The target is Ferredoxin III, a bacterial protein.

Target sequence: MAALTFTTRDGSPWTPSYLDTIDPETCIGCGRCVKVCARDVIELKGINEDDEMCDPFDDDEEIVRKISTVANGGDCVGCGACATVCGTSAQSHVTVEAAA

Starting nanobody binder, numbered sequentially rather than by an antibody scheme: QVQLQESGGGLVQAGGSLRLSCAASGSISDFNAMDWDRQAPGKQRELVATINFYGRTNYADSVKGRFTISRDNAKNTVYLQMNSLKPEDTAVYYCNAFKLGYHYHYSEYWGQGTQVTVSS

Predicted structure:
Amino acid sequence: MAALTFTTRDGSPWTPSYLDTIDPETCIGCGRCVKVCARDVIELKGINEDDEMCDPFDDDEEIVRKISTVANGGDCVGCGACATVCGTSAQSHVTVEAAA
Amino acid sequence: QVQLQESGGGLVQAGGSLRLSCAASGSISDFNAMDWDRQAPGKQRELVATINFYGRTNYADSVKGRFTISRDNAKNTVYLQMNSLKPEDTAVYYCNAFKLGYHYHYSEYWGQGTQVTVSS
Repeated sequence: MAALTFTTRDGSPWTPSYLDTIDPETCIGCGRCVKVCARDVIELKGINEDDEMCDPFDDDEEIVRKISTVANGGDCVGCGACATVCGTSAQSHVTVEAAA
Repeated sequence: QVQLQESGGGLVQAGGSLRLSCAASGSISDFNAMDWDRQAPGKQRELVATINFYGRTNYADSVKGRFTISRDNAKNTVYLQMNSLKPEDTAVYYCNAFKLGYHYHYSEYWGQGTQVTVSS
């Protein structure tokens, strides 16, 4: 089985590795991956004192933690930028098999 | 605007300890994470330790078990306790604070760095 691979402008091989999951237990909610993603794949969420997800910027919520979530995974182009800024290894990335 | 100032660096013999402090000029309670990074001569800056607002921490493998990050929100200060120091820990250590706010506007601040030199 061979991963879907492309050629960069100067002929170097490039195999995209797509964001698959973000482990909410390992994620510290820093938001660096949200900031770096050019495709809006990742969304920051708050978790309130009732353990409900909420708007992380809502002053009326009693937010007790924040996490990053995969909101639009289908928009991911596999650039890897989110992995380079994640300090906790909370993210899982996968390659896609080339079509037969 | 927040200003970060590192202190506590210096010259220490291998096996010794240092405690770095990063004092903030304003409240750090809103920041998603605060980090210690280091840069040795000729090398790229690397993450050493991170702590989030809620106290969750993570460390680079090279320092795990020897370094401890902590914070004191009342003093707006983050600490790095460095034990069992090795010559390869010699670097300029930088404090960093990062916040992702409303409409994903971000704020990021870096200190000016403090030199740590570990002699053999």

All structures and binding outcomes described here are computed predictions, and none comes from a laboratory measurement.

## Round 1: CDR3 positions 96, 100 and 101

With N96S, L100G and G101D together, the nanobody is predicted to bind worse. In the starting design, which serves as the template, Asn96 hydrogen-bonds to target Arg32, Leu100 rests against target Gly31 and Val34, and Gly101 grazes target Phe57. The variant cannot be placed reliably. A shortened hydrogen-bonding side chain or a missing leucine could each be costly, but their effects cannot be separated here.

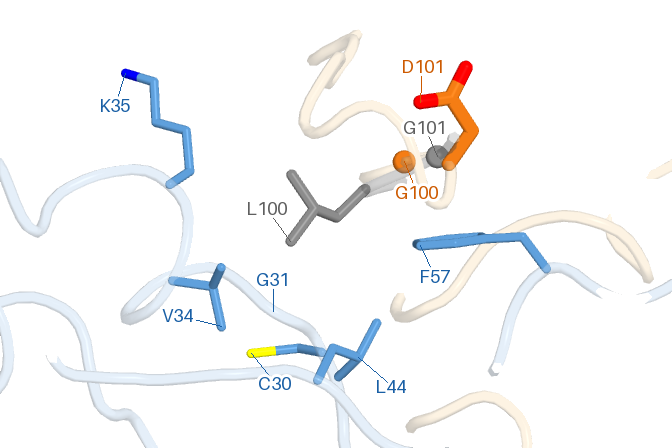
L100G and G101D are overlaid on the template's pose near target Gly31, Val34 and Phe57, with old side chains gray, new ones orange and target residues blue. Here and below, any dashes link polar atoms that lie close in one sampled model; only those that persist from model to model count as bonds in the text.

## Round 2: CDR3 position 105

H105E leaves predicted binding about the same, and the template is kept. Neither histidine nor glutamate makes a lasting contact with the target, which probably explains why the added negative charge matters so little.

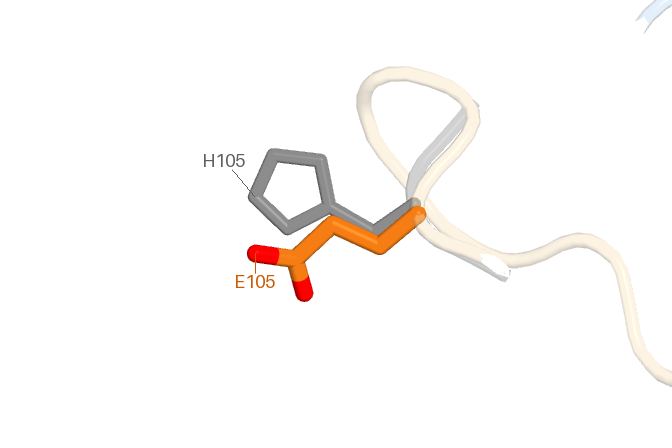
H105E is shown with no target residue near enough to draw.

## Round 3: Positions 32, 98 and 102

Combining N32L, F98D and Y102I weakens the modelled interaction. The template's Asn32, in CDR1, hydrogen-bonds to the backbone of target Gly29 and Cys30. Its Phe98 lies along target Cys30, Gly31, Arg32 and Lys35, and its Tyr102 meets target Phe57. No dependable pose emerges for the variant. Leucine's side chain cannot hydrogen-bond and aspartate offers no broad nonpolar face, though neither can be blamed individually.

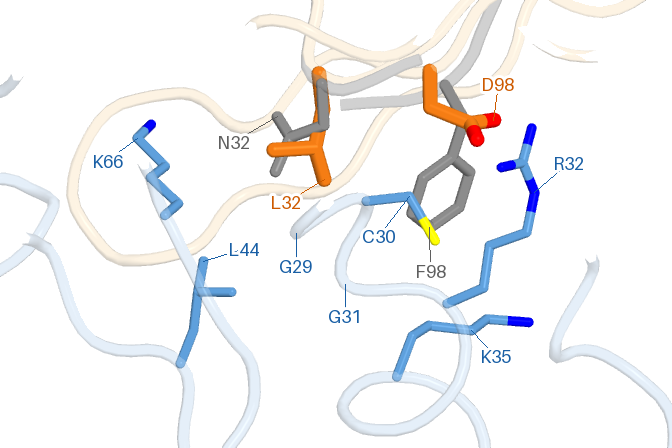
N32L and F98D are laid onto the template's pose beside target Gly29, Cys30, Gly31, Arg32 and Lys35.

## Round 4: Glutamine at position 98

F98Q alone is predicted to destabilize the complex greatly. The binder's phenylalanine covers the target from Cys30 to Arg32 and reaches Lys35, whereas the glutamine variant has no trustworthy placement. A flexible, polar amide is probably a poor substitute for a flat ring against this surface.

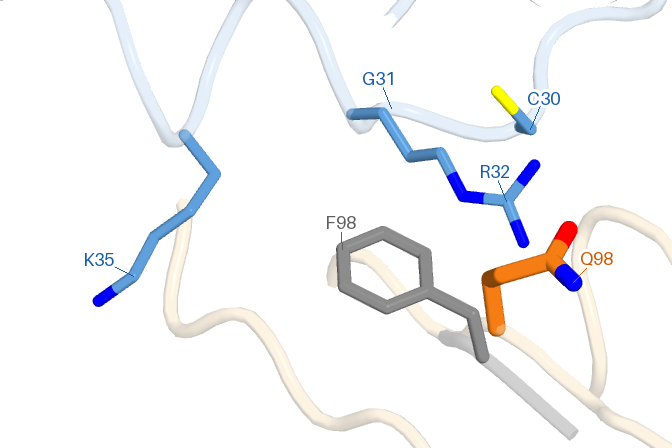
F98Q is shown with target Cys30, Gly31, Arg32 and Lys35.

## Round 5: Tryptophan at position 98

F98W comes out behind in the prediction. The side chain remains aromatic, yet the template's fit against target Cys30, Gly31, Arg32 and Lys35 gives way to an uncertain pose. Aromatic character is apparently not enough, and the larger indole may not fit.

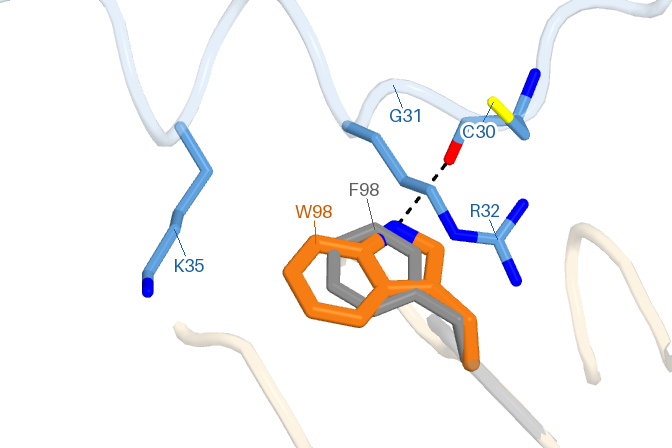
F98W appears beside target Cys30, Gly31, Arg32 and Lys35.

## Round 6: Tyrosine at position 98

The F98Y variant is predicted to bind worse. Only a hydroxyl is added to the ring that lies between target Cys30 and Lys35, but the binding geometry again becomes uncertain. Together, the replacements here suggest a snug site that suits both the size and the nonpolar edge of phenylalanine, which stays in the template.

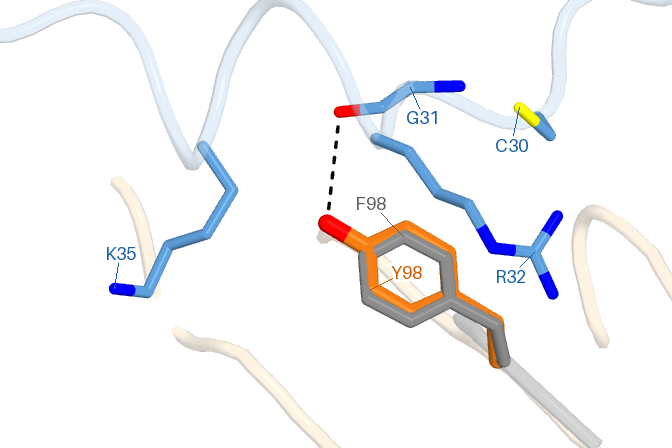
F98Y is drawn against target Cys30, Gly31, Arg32 and Lys35.

## Round 7: Glutamate at position 102

With Y102E, the modelled interaction gets stronger, and this variant becomes the template. The binder's tyrosine leans on target Phe57, and glutamate does the same, presumably through its methylene groups. The contacts do not explain the gain, but they show that Phe57 can be met without an aromatic partner at this position.

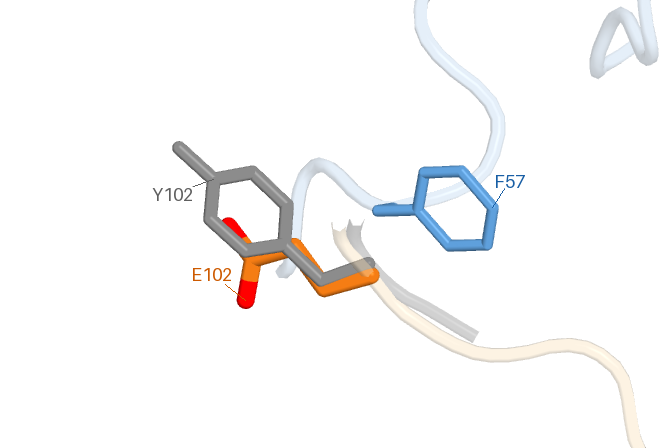
Y102E is shown next to target Phe57.

## Round 8: Phenylalanine at position 100

L100F is predicted to destabilize the complex. The template's leucine fits against target Gly31 and Val34, while the phenylalanine variant has no well-defined pose. Both side chains are hydrophobic, so shape is the likelier problem: a rigid ring may be harder to accommodate than a branched aliphatic chain.

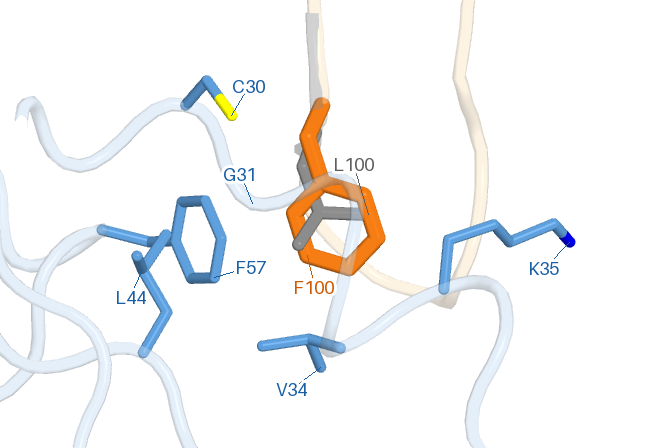
L100F is shown among target Gly31, Val34, Lys35, Leu44 and Phe57.

## Round 9: CDR3 position 106

Y106R falls far behind in the prediction. The binder's Tyr106 lies against target Lys35, and with arginine the complex can no longer be modelled with confidence. An aromatic ring is a good partner for lysine's hydrocarbon stem and charged tip. Arginine removes that ring and brings in a like charge, both plausible reasons for the loss.

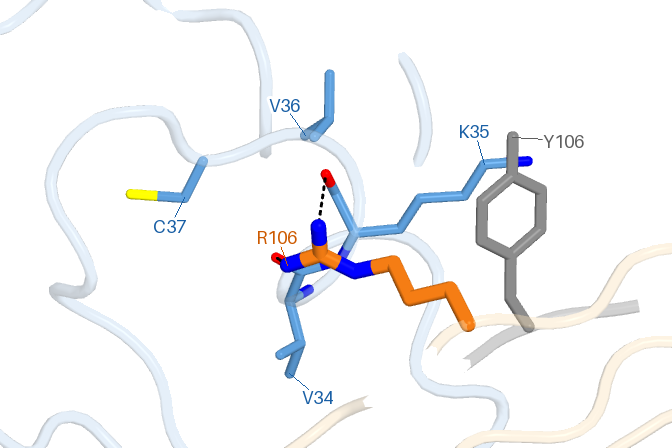
Y106R is drawn with target Val34, Lys35, Val36 and Cys37.

## Round 10: CDR1 position 35

D35E makes the modelled interaction much weaker. The template's Asp35 forms a salt bridge with target Arg32, but the glutamate variant yields no reliable arrangement. Since the charge is unchanged, the extra methylene probably puts the carboxylate in the wrong place or crowds its neighbours.

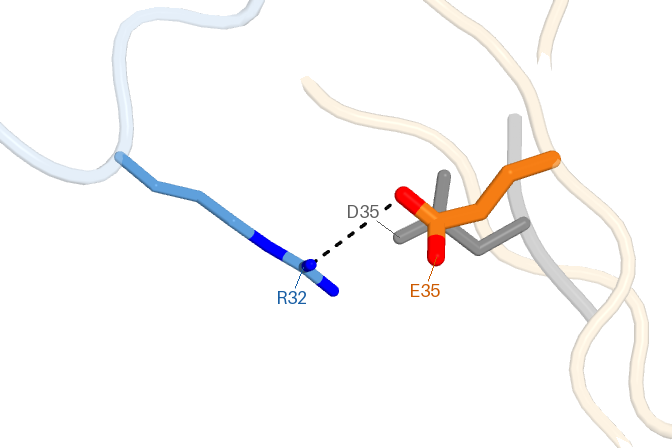
D35E is shown with target Arg32.

## Round 11: Positions 52, 58 and 99

N52D, N58Y and K99R together are predicted to stabilize the complex, and all are carried into the template. In CDR2, Asp52 still touches target Ile28 but lacks asparagine's hydrogen bond to its backbone. Tyr58 takes over the contact with target Thr88, and CDR3 position 99 has no steady partner before or after.

Elsewhere in the binder, Ala33 gains contact with target Cys30, while Arg56 settles against target Ile28 and hydrogen-bonds to the backbone of Cys27. A better seating of these loops may underlie the gain, but no single replacement can be credited.

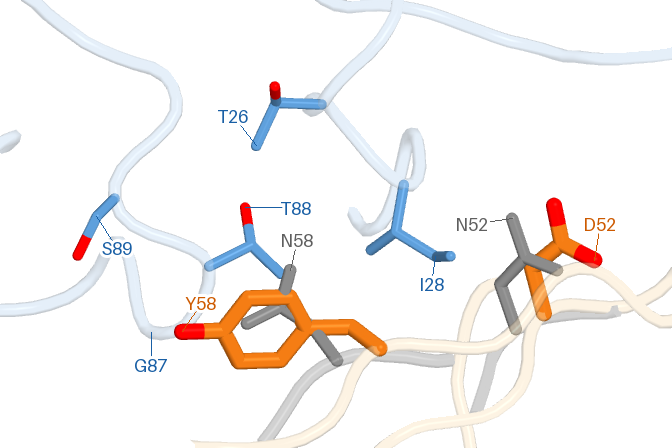
N58Y and N52D are shown near target Ile28, Gly87 and Thr88.

## Round 12: Arginine at position 102

E102R makes no appreciable difference to the modelled interaction, so glutamate stays. Arginine keeps the contact with target Phe57, adds a hydrogen bond to its backbone and forms a salt bridge with target Asp59. The new polar contacts may only repay the cost of shedding water and ordering a long side chain. Negative charge does not seem to be required here.

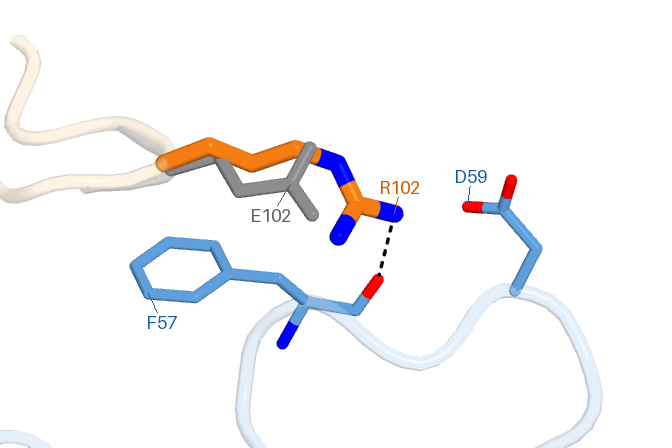
E102R is drawn with target Phe57 and Asp59.

## Round 13: CDR1 position 33

The A33V variant is predicted to bind far better and becomes the template. The binder's alanine touches only target Cys30, while valine reaches both Cys30 and Ile28. Its added methyl groups probably fill a small gap beside these residues, burying nonpolar surface with little loss of side-chain freedom.

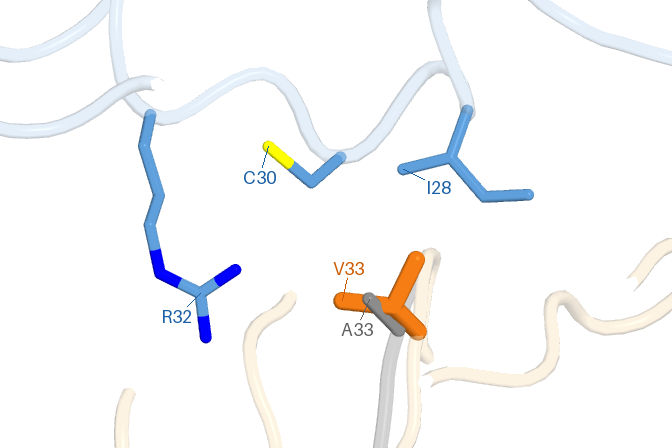
A33V is shown with target Ile28, Cys30 and Arg32.

## Round 14: Positions 56, 57 and 106

With R56V, T57D and Y106R, the design comes out far behind in the prediction. The template's Arg56 hydrogen-bonds to the backbone of target Cys27 and lies against target Ile28 and Arg65, despite sharing the latter's charge. Binder Thr57 only brushes target Ile28, and binder Tyr106 meets target Lys35. The variant's pose is unresolved. Y106R was very damaging alone and could account for this result, so little can be concluded about the CDR2 replacements.

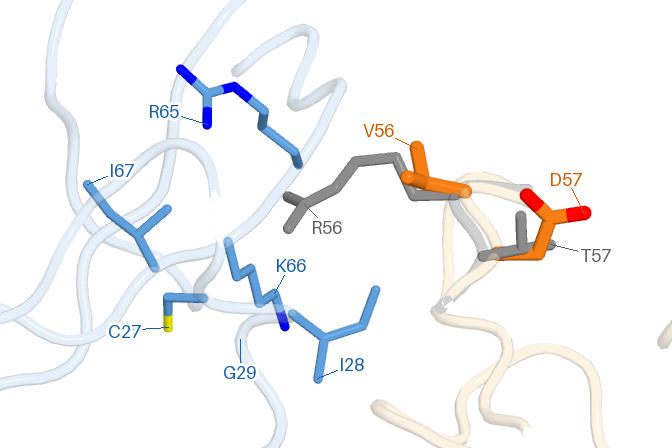
R56V and T57D are overlaid on the template's pose near target Cys27, Ile28 and Arg65.

## Round 15: Isoleucine at position 102

Predicted binding holds about level with E102I, and the template is unchanged. Isoleucine contacts target Phe57 just as glutamate does. Acidic, basic and aliphatic side chains thus perform similarly here, which suggests that the gain in round 7 came more from removing tyrosine than from adding glutamate.

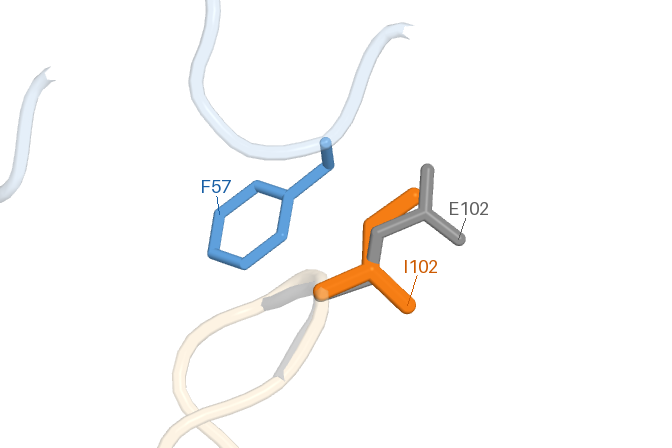
E102I appears beside target Phe57.

## Round 16: CDR2 position 57

T57I neither stabilizes nor destabilizes the predicted complex noticeably, and threonine is retained. Both side chains make only glancing contact with target Ile28. This position probably sits too far toward the edge for extra hydrophobic bulk to help.

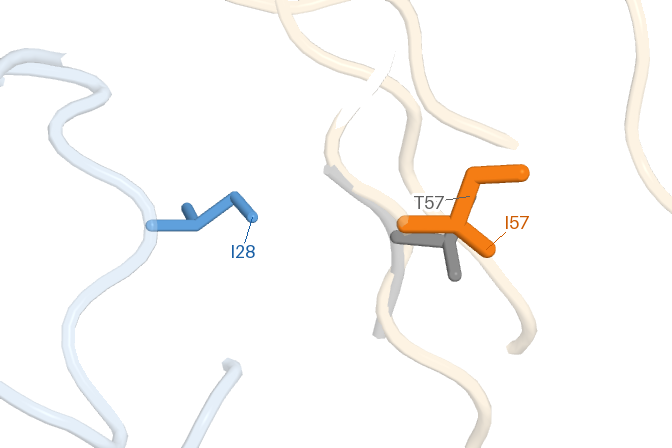
T57I is shown with target Ile28.

## Round 17: Positions 54, 56 and 101

Y54I, R56Y and G101K together are predicted to destabilize the complex severely. The template's Tyr54 spans target Ile63, Val64, Arg65 and Lys66, whereas isoleucine reaches only Val64. Binder Tyr56 stays against target Arg65 and removes the like-charge pairing, but loses the hydrogen bond to target Cys27 and the contact with Ile28. Binder Lys101, like glycine, hardly meets target Phe57.

The binder's Phe53 picks up target Ile63, Arg65 and Lys66, while its Tyr104 loses a hydrogen bond to the backbone of target Leu44. The losses apparently outweigh the gains, though each replacement's share is unknown.

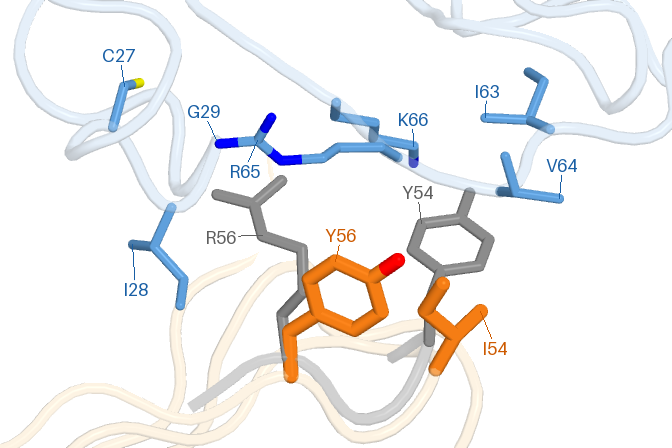
R56Y and Y54I are drawn with target Cys27, Ile28 and the stretch from Ile63 to Lys66.

## Round 18: Isoleucine at position 100

The modelled interaction gets weaker with L100I. In the current template, leucine touches target Gly31, Val34 and Leu44. Isoleucine keeps Gly31 and Val34 but trades Leu44 for Lys35, and binder Asn32 loses its hydrogen bond to the backbone of target Cys30. Branching closer to the main chain probably redirects the bulk and disturbs the neighbouring fit, again pointing to shape.

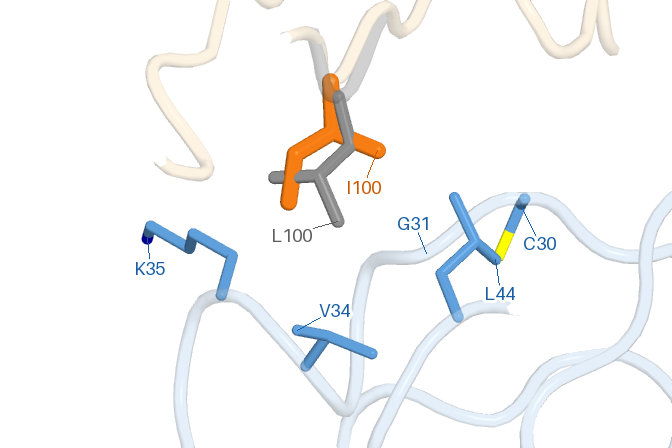
L100I is shown among target Gly31, Val34, Lys35 and Leu44.

## Round 19: Positions 58, 100 and 102

A variant carrying Y58E, L100F and E102R is predicted to bind far worse. Binder Glu58 still touches target Thr88, Phe100 adds target Phe57 to leucine's partners, and Arg102 again bonds to the Phe57 backbone and target Asp59. However, binder Asn32 loses its hydrogen bond to target Cys30, and binder Tyr104 loses both its hydrogen bond to target Leu44 and its contact with Phe57.

Alone on earlier templates, E102R was neutral and L100F harmful. The ring at position 100 is therefore a likely contributor, perhaps by displacing Tyr104, although Y58E may also play a part.

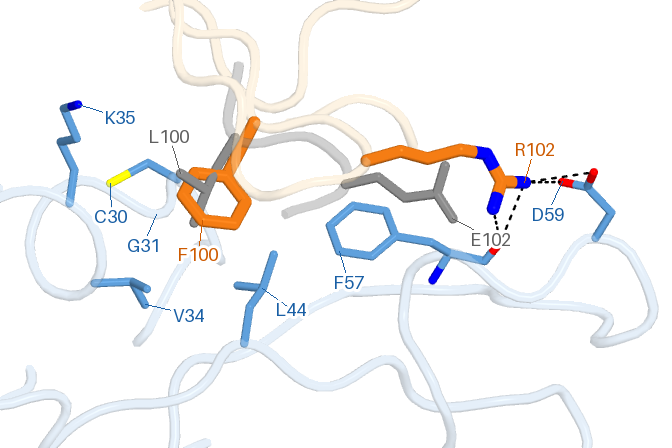
L100F and E102R are shown near target Val34, Leu44, Phe57 and Asp59.

## What the predictions favor

The best design is the template from round 13, carrying A33V, N52D, N58Y, K99R and Y102E. It is predicted to bind far better than the starting nanobody, with a confidently modelled interface.

Final sequence: QVQLQESGGGLVQAGGSLRLSCAASGSISDFNVMDWDRQAPGKQRELVATIDFYGRTYYADSVKGRFTISRDNAKNTVYLQMNSLKPEDTAVYYCNAFRLGEHYHYSEYWGQGTQVTVSS

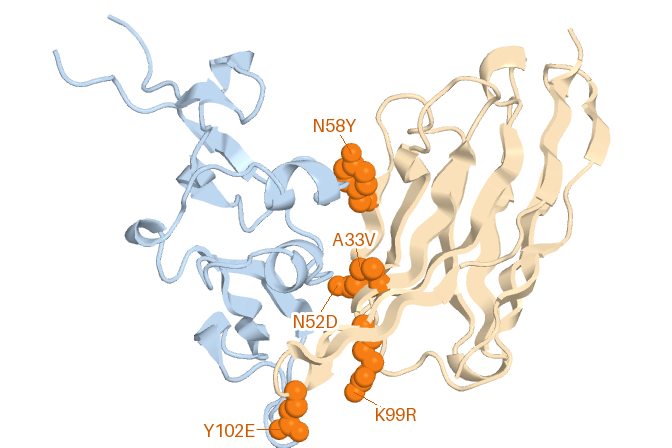
The final complex is shown with the target pale blue, the binder pale orange and side chains that differ from the start as orange spheres.

The predictions favor a close fit to the target's stretch from Ile28 to Lys35. On the binder, this means a compact hydrophobic valine at 33 against target Ile28 and Cys30, phenylalanine at 98 along target Cys30, Gly31, Arg32 and Lys35, and leucine at 100 against target Gly31, Val34 and Leu44. Target Arg32 is best served by the short aspartate at binder position 35, joined in the final model by the binder's Asn96 and Glu108. Target Lys35 favors tyrosine over arginine at binder position 106.

Around this core, the favored design keeps hydrogen bonds to the target's backbone: Asn32 to Gly29 and Cys30, Arg56 to Cys27, and Tyr104 to Leu44. Binder Tyr54 covers target Ile63 to Lys66, and binder Tyr58 meets target Thr88. None of these binder residues was replaced alone, so their individual importance is less certain. Binder positions 57 and 105 tolerate the replacements tried, and 102 accepts glutamate, arginine or isoleucine.

The predictions argue against tyrosine at binder position 102, positive charge facing target Lys35, and even conservative changes of size or shape at binder positions 35, 98 and 100. On this target, an added contact appears most useful when it fills a small gap and leaves the surrounding hydrogen bonds intact.